# Nanobody mutations against a resolvase domain

The target is the N-terminal domain of a resolvase from Bacillota.

Target sequence: MSVNLVPAVIAVKAGKDKAGQNAIVHQVAQITTKCCYYNVEIVEGFVSFGGLKDIKKEAIKIFEKKAYRYLMIYSPTQFTQNEKEYREFVEELEQFYNIHVKQLRP

Starting nanobody binder, numbered sequentially along its chain: QVQLVESGGRLVQTGGSLRLSCAASGDTFNLYIMGWFRQAPGKEREFVAAIRWRSGNTYYADSVAGRFTISRDNAKNTVALQMNSLKPEDTAIYYCAAILLLPGNRLLFYWGQGTQVTVSS

Folding the sequences together gives this model.
């Protein structure tokens, strides 16, 4: 990378069982690979066991400590089955925090 | 803080084998995942392999599955990548990566400076 990288945070969904723990490694690997496409640097991440409310809370908490521009997730369906809820989440982060949510999968 | 030092990158012929090593030092108490990424000239960095530090479970990119093996030595805080049946497309700088899981479910990411692997035709 020959340009300044834009700071990004990743949110990964976990379950407490073995399958949920294996999913953490998969999500991290896939998101990290994609970061080059967005010219970003991962500065921090977090594990969530909850839904959009939980990741919104953590994303804002990190932003208040140190600003970043991209929130990277593997798939919205890990956090919600409600497309309207997801759209509102994305719009809130963009409008009020200038955080751009990027997803690898639908 | 965690520091990562890779070693073992060199020139090797197609079909050959090579073993990379990475030592982690510093505040490694919360070490969670170690692994390898690679970046070829003019291409994007891509995932190669990872190991869950405590369980030893391994994960591989499809492009290297069956040819590469990741392993760990918990006592030395080292991870190794055994690379067999090397192809010219494996030519890249290989980066060691470490991920810590801290209280509050926070993930921190550390990278080594990289080691060059060149596979000649």
């Amino acid at each position: 990378m020959s340009v300044n990288l834009v700071p990004a945070v990743i949110a990964v969904k976990a379950g407490k069982d073995k399958a949920g723990q294996n999913a953490i490694v998969h999500q991290v690997a896939q998101i990290t690979t994609k970061c080059c496409y967005y010219n970003v640097e991962i500065v921090e991440g977090f594990v969530s066991f909850g839904g959009l409310k939980d990741i919104k809370k953590e994303a804002i908490k990190i932003f208040e400590k140190k600003a970043y521009r991209y929130l990277m997730i593997y798939s919205p369906t890990q956090f919600t089955q409600n497309e309207k809820e997801y759209r509102e989440f994305v719009e809130e982060l963009e409008q009020f925090y200038n955080i751009h949510v990027k997803q690898l999968r639908p | 803080q965690v520091q990562l030092v890779e070693s073992g990158g060199r020139l090797v012929q197609t079909g050959g084998s090579l073993r990379l090593s990475c030592a982690a030092s510093g505040d490694t108490f919360n070490l969670y995942i170690m692994g390898w990424f690679r970046q070829a000239p003019g291409k994007e960095r891509e995932f190669v392999a990872a190991i869950r530090w405590r369980s030893g479970n391994t994960y591989y990119a499809d492009s290297v599955a069956g040819r590469f093996t990741i392993s760990r030595d918990n006592a030395k805080n080292t991870v190794a990548l055994q690379m067999n049946s090397l192809k010219p497309e494996d030519t890249a700088i290989y980066y060691c990566a470490a991920i810590l899981l801290l209280p509050g479910n926070r993930l921190l990411f550390y990278w080594g400076q990289g080691t060059q692997v060149t596979v000649s035709s």

All structures and effects on binding here are computed predictions, and none is measured.

## N105F

Q: True or false: relative to the starting design, N105F is predicted to favor binding.

A: False; predicted binding is about the same, so N105 stays. In the binder's CDR3, N105 rests against target V47 and forms a backbone-to-backbone hydrogen bond with it. Phenylalanine keeps both contacts and reaches target F49, with no evident benefit.

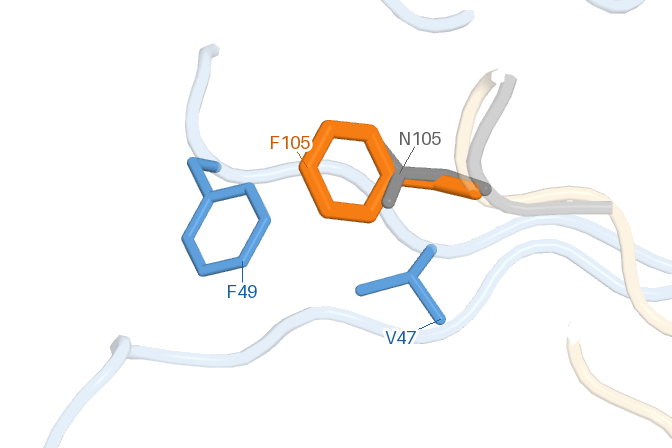
N105F beside target V47 and F49, with the old side chain gray, the new one orange and target residues blue. Here and below, any dashes link polar atoms that lie close in one sampled model; only those that persist from model to model count as bonds in the text.

## N57D

Q: What is the predicted call on N57D: keep, cut or indifferent?

A: Indifferent; modelled binding is flat, and N57 stays. This CDR2 asparagine only grazes target K18 and N22. Aspartate makes a salt bridge with K18, but the cost of pulling charged groups from water may cancel the gain.

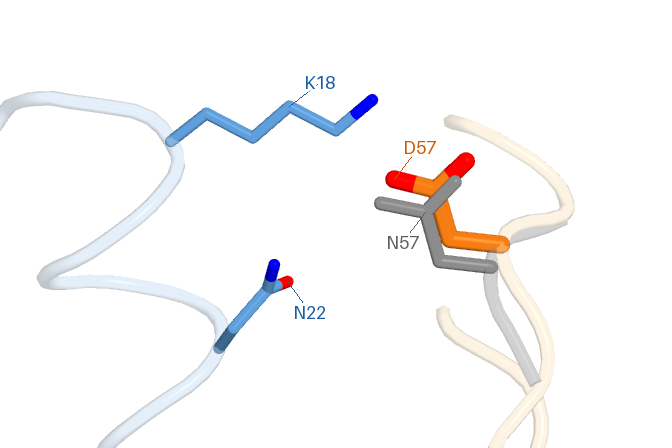
N57D with target K18 and N22.

## I33T

Q: True or false: the I33T mutant is expected to outperform the best design so far.

A: False, it is expected to underperform, and it is dropped. Binder I33, in CDR1, lies against V25 on the target helix. The mutant has no reliable modelled pose, but a smaller, more polar threonine plausibly covers that valine less well.

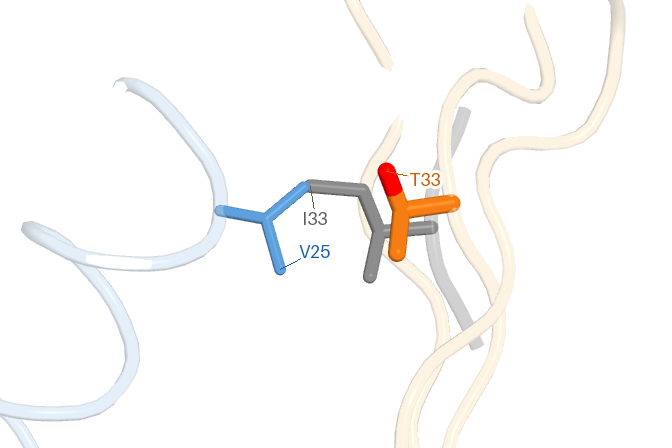
I33T with target V25.

## N105G

Q: Does N105G enhance predicted binding?

A: No, it reduces predicted binding, so N105 remains. The mutant cannot be placed with confidence. Glycine has no side chain to lay against target V47, and its flexibility may loosen the backbone pairing there.

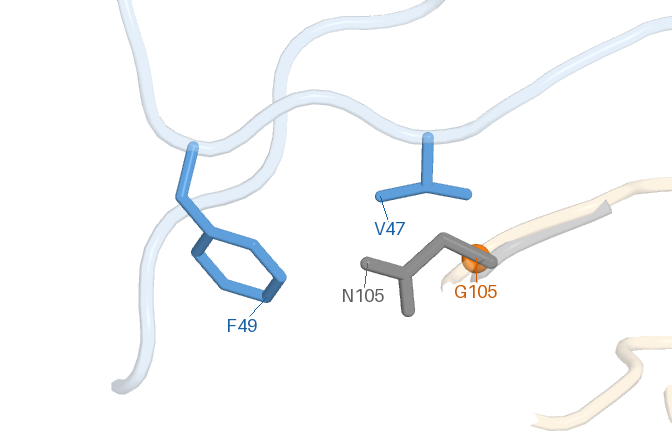
N105G with target V47 and F49.

## L107S

Q: Is the L107S mutant worth pursuing?

A: No, it is predicted to bind far worse. In CDR3, binder L107 covers G45, F46 and V47 on a target strand, and its backbone hydrogen-bonds to that of G45. No trustworthy pose emerges for the mutant. Serine could still make the backbone bond, so losing the leucine's hydrophobic bulk is the likelier problem.

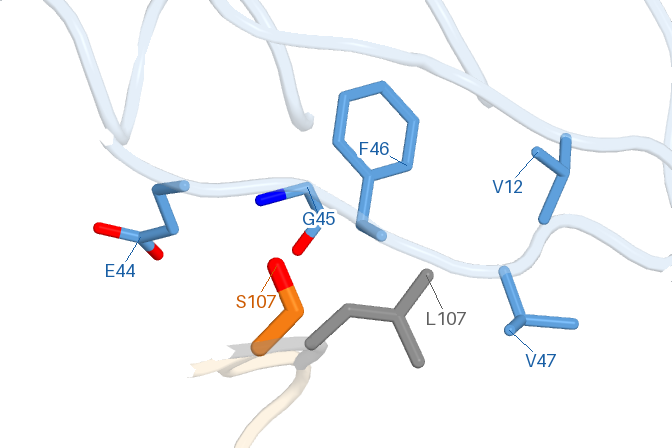
L107S, laid onto the earlier design's pose, with target V12, E44, G45, F46 and V47.

## L107P

Q: True or false: relative to the best design so far, L107P would favor binding in the model.

A: False; it strongly disfavors predicted binding, and L107 stays. The pose is again uncertain. Proline lacks a backbone NH and constrains the chain, so it probably disturbs pairing with target G45 while giving up the leucine's reach.

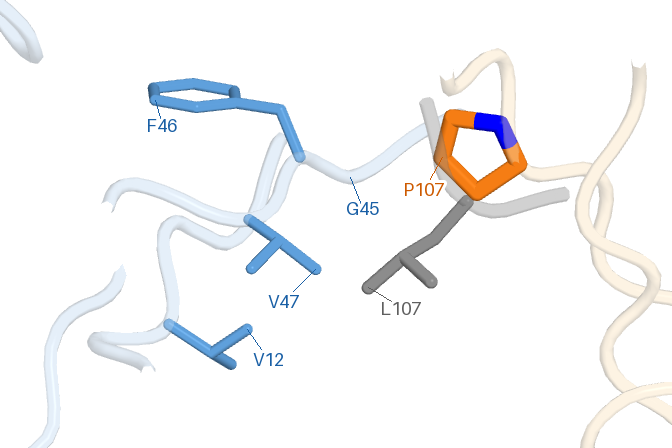
L107P, laid onto the earlier design's pose, with target V12, G45, F46 and V47.

## R52L

Q: Keep, cut or indifferent: what is the call on R52L?

A: Keep; predicted binding improves, and this mutant becomes the best design so far. In CDR2, binder R52 touches target V25 and hydrogen-bonds to the backbone of Q21. Leucine retains only the V25 contact. In this setting, a compact hydrophobic neighbor for the valine seems to outweigh the lost bond.

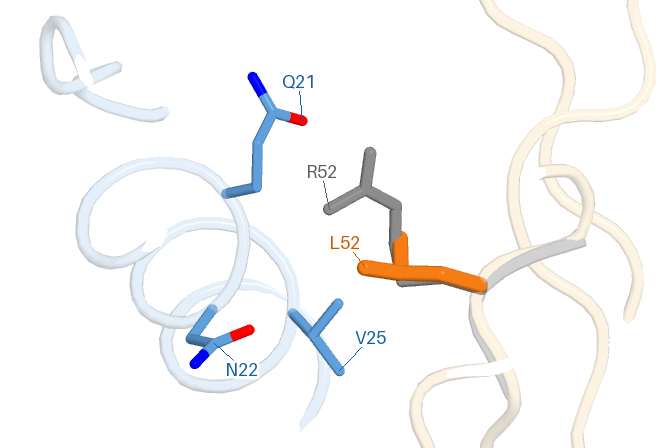
R52L with target Q21, N22 and V25.

## Y32R

Q: True or false: the Y32R mutant is predicted to outperform the best design so far.

A: False, it is predicted to fall far short, so Y32 stays. This CDR1 tyrosine leans on target I24 and hydrogen-bonds to Q21. The mutant's placement is unreliable, but a flexible, charged arginine is probably a poor substitute for a ring against isoleucine.

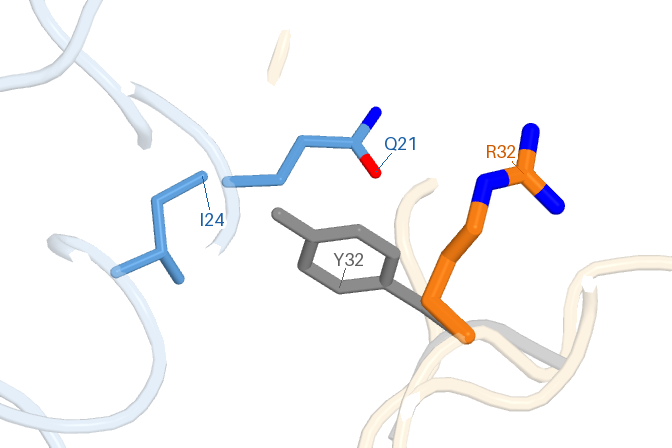
Y32R with target Q21 and I24.

## N57Y

Q: Does N57Y enhance modelled binding?

A: Yes, it greatly enhances modelled binding and is carried forward with L52. Where asparagine only brushes target N22, tyrosine lies across N22, V25 and H26 and hydrogen-bonds to H26. Nearby, binder Y59 gives up its contact and hydrogen bond with N22, meets H26 and A29, and bonds to Q30. The gain likely reflects both rings covering more of the helix.

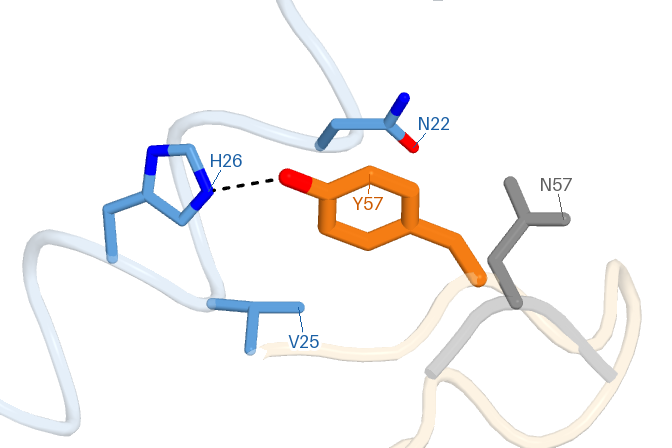
N57Y with target N22, V25 and H26.

## F109I

Q: Is the F109I mutant worth pursuing?

A: No, its predicted binding is far worse, and F109 stays. In the best design so far, this CDR3 ring touches target I10, V28 and I42, spanning strands and helix. Isoleucine reaches only I42, which suggests that hydrophobicity without the ring's reach is insufficient. Elsewhere, binder Y32 gains a hydrogen bond to Q21, while Y59 loses its bond to Q30.

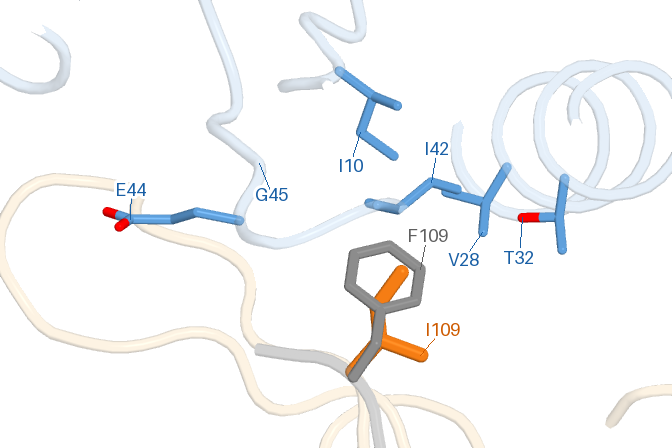
F109I with target I10, V28, T32, I42, E44 and G45.

## L52R

Q: True or false: with Y57 in place, L52R is predicted to favor binding.

A: False; predicted binding is essentially unaffected, so L52 stays. Either residue touches target V25. The contacts do not explain why leucine's earlier advantage fades, though binder Y57 now also covers that valine and may make the choice less important.

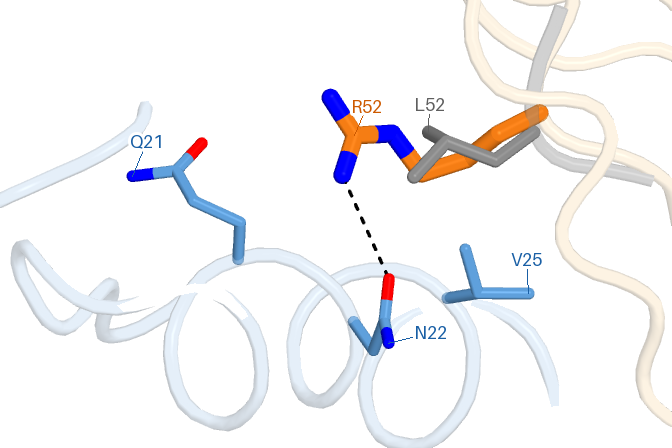
L52R with target Q21, N22 and V25.

## N105G with L52 and Y57

Q: What is the call on N105G in this background: keep, cut or indifferent?

A: Cut; computed binding worsens sharply. Glycine keeps the backbone bond to target V47 but loses the snug contact with it. Binder R106 gains contact with target E44, while binder R45 leaves target C36 and binder Y59 loses its bond to Q30. The backbone bond apparently needs a side chain's support.

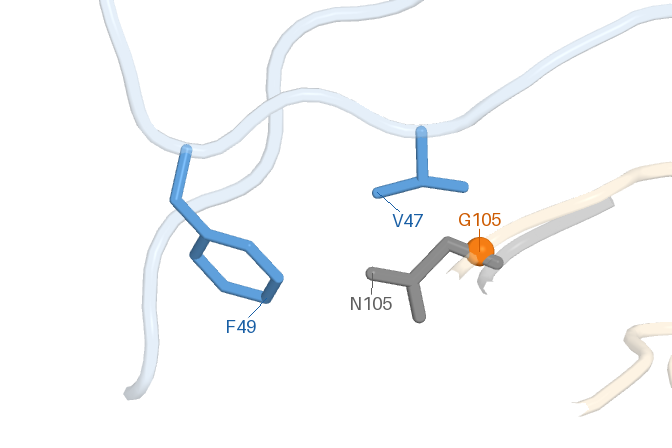
N105G with target V47 and F49.

## F109Y

Q: True or false: the F109Y mutant is expected to outperform the best design so far.

A: True, it is predicted to bind better, and Y109 is carried forward with L52 and Y57. The ring keeps target I10 and I42, trades V28 for T32, and hydrogen-bonds to T32. Tyrosine seems to suit a hydrophobic patch with a polar partner at its edge.

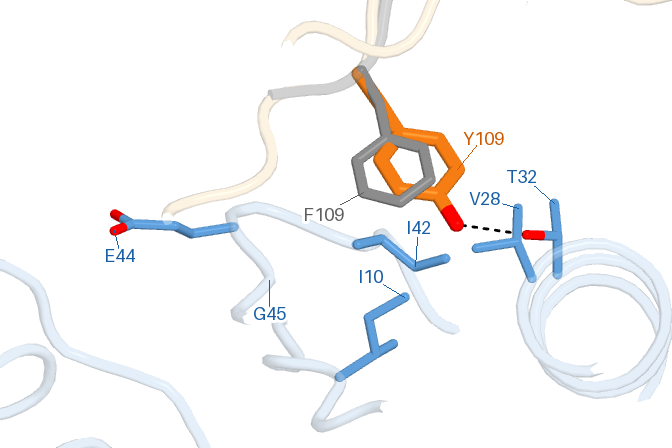
F109Y with target I10, V28, T32, I42, E44 and G45.

## L107W

Q: Does L107W enhance predicted binding?

A: No, it greatly reduces predicted binding, so L107 stays. Tryptophan keeps the backbone bond to target G45 and the contacts with G45 and V47, loses F46, and reaches I10, V12 and V28. Binder R106 also ends up near the like-charged target K65. Despite its wider reach, the large ring may force the loop into a less favorable position.

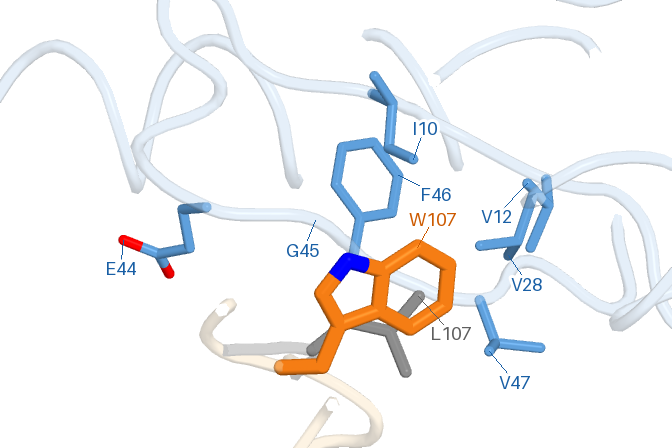
L107W with target I10, V12, V28, E44, G45, F46 and V47.

## Y59L

Q: Is the Y59L mutant worth pursuing?

A: Not for binding, which is predicted to be about unchanged, so Y59 stays. Leucine at this CDR2 position keeps target V25 and H26 but loses A29 and the hydrogen bond to Q30. Binder Y57 also loses its contact and bond with H26. The tie despite these losses suggests that neither hydrogen bond is essential.

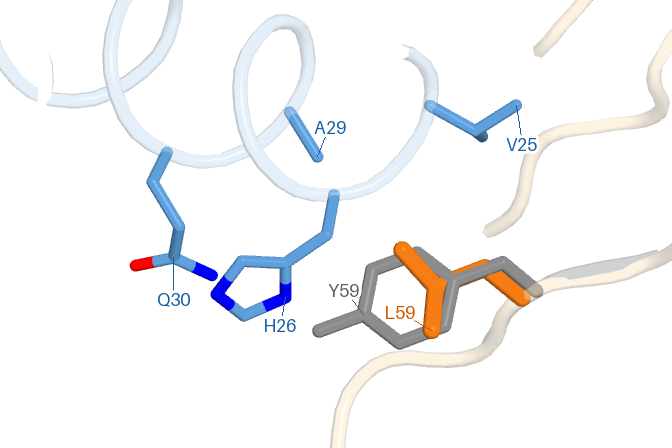
Y59L with target V25, H26, A29 and Q30.

## L52F

Q: True or false: relative to the best design so far, L52F is predicted to favor binding.

A: False; it heavily disfavors predicted binding, and L52 remains. Phenylalanine keeps target V25 and adds N22, but binder Y57 loses V25 and H26, including its hydrogen bond. Binder Y59 bonds to H26 instead. A rigid ring probably crowds Y57 in a way that leucine and flexible arginine do not.

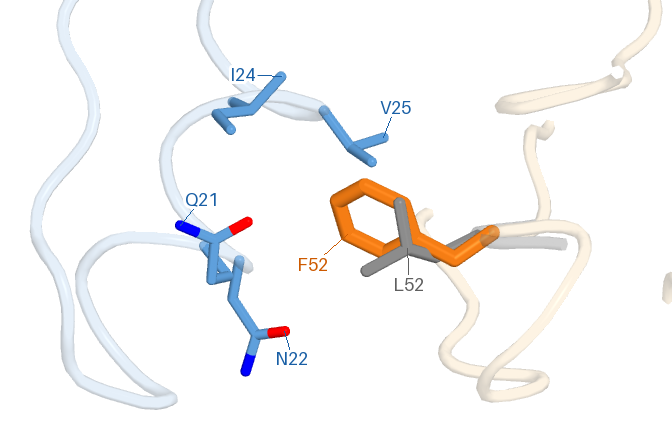
L52F with target Q21, N22, I24 and V25.

## N105L

Q: Keep, cut or indifferent: what is the call on N105L?

A: Indifferent; predicted binding is flat, so N105 stays. Like phenylalanine, leucine preserves the contact and backbone bond with target V47 and adds F49. Having a side chain here seems to matter more than its identity.

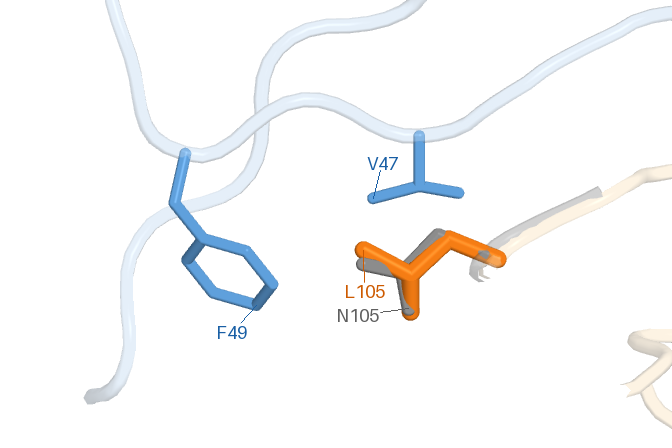
N105L with target V47 and F49.

## Y57N

Q: True or false: the Y57N mutant is expected to outperform the best design so far.

A: False, it is expected to underperform by a wide margin, and Y57 stays. Asparagine gives up target V25 and H26, hydrogen bond included, and only skims N22. Binder Y59 also loses A29 and its bond to Q30. The reversal supports the idea that Y57 both covers the helix and positions its neighbor.

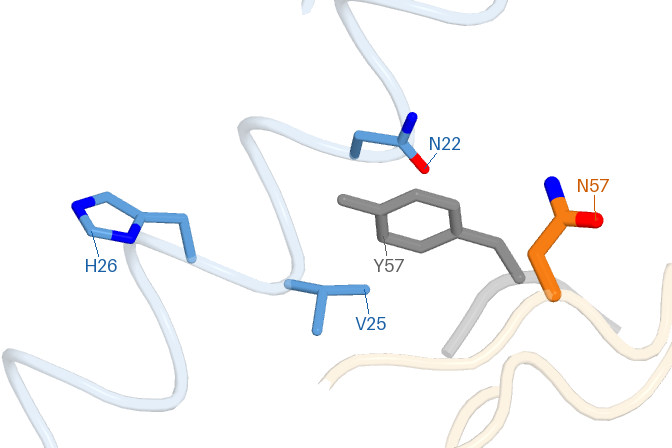
Y57N with target N22, V25 and H26.

## R52L + N57Y + F109Y

The best design overall carries R52L + N57Y + F109Y. It has a confidently modelled interface and is predicted to bind far better than the starting design.

Final sequence: QVQLVESGGRLVQTGGSLRLSCAASGDTFNLYIMGWFRQAPGKEREFVAAILWRSGYTYYADSVAGRFTISRDNAKNTVALQMNSLKPEDTAIYYCAAILLLPGNRLLYYWGQGTQVTVSS

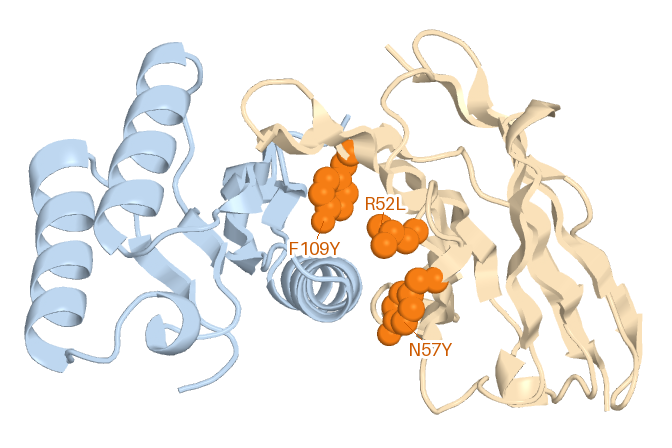
The final complex, with the target pale blue, the binder pale orange and the side chains that differ from the start as orange spheres.

## What this target wants from a binder

Along the target helix, the predictions favor hydrophobic cover around I24 and V25, supplied by binder Y32, I33, L52 and especially Y57. Binder position 52 also accepts arginine once Y57 is present, and position 59 accepts tyrosine or leucine. Binder I99 and framework residues F37, E44, R45, F47 and W111 touch the helix from V28 to Y37, though no mutation tests them.

On the target's strands, the predictions favor CDR3 backbone pairing with G45 and V47, supported by leucine at binder position 107 and a side chain such as asparagine, leucine or phenylalanine at 105. Binder position 109 does best with tyrosine, which meets target I10 and I42 and hydrogen-bonds to T32. The untested binder residues R106 and L108 meet target E44, R106 through a salt bridge.

The predictions disfavor shrinking binder residues 33, 57, 107 or 109, and placing glycine at 105, proline at 107 or arginine at 32. They also disfavor bulky rings at 52 and 107, where added contacts appear to come at the expense of the neighbors' fit.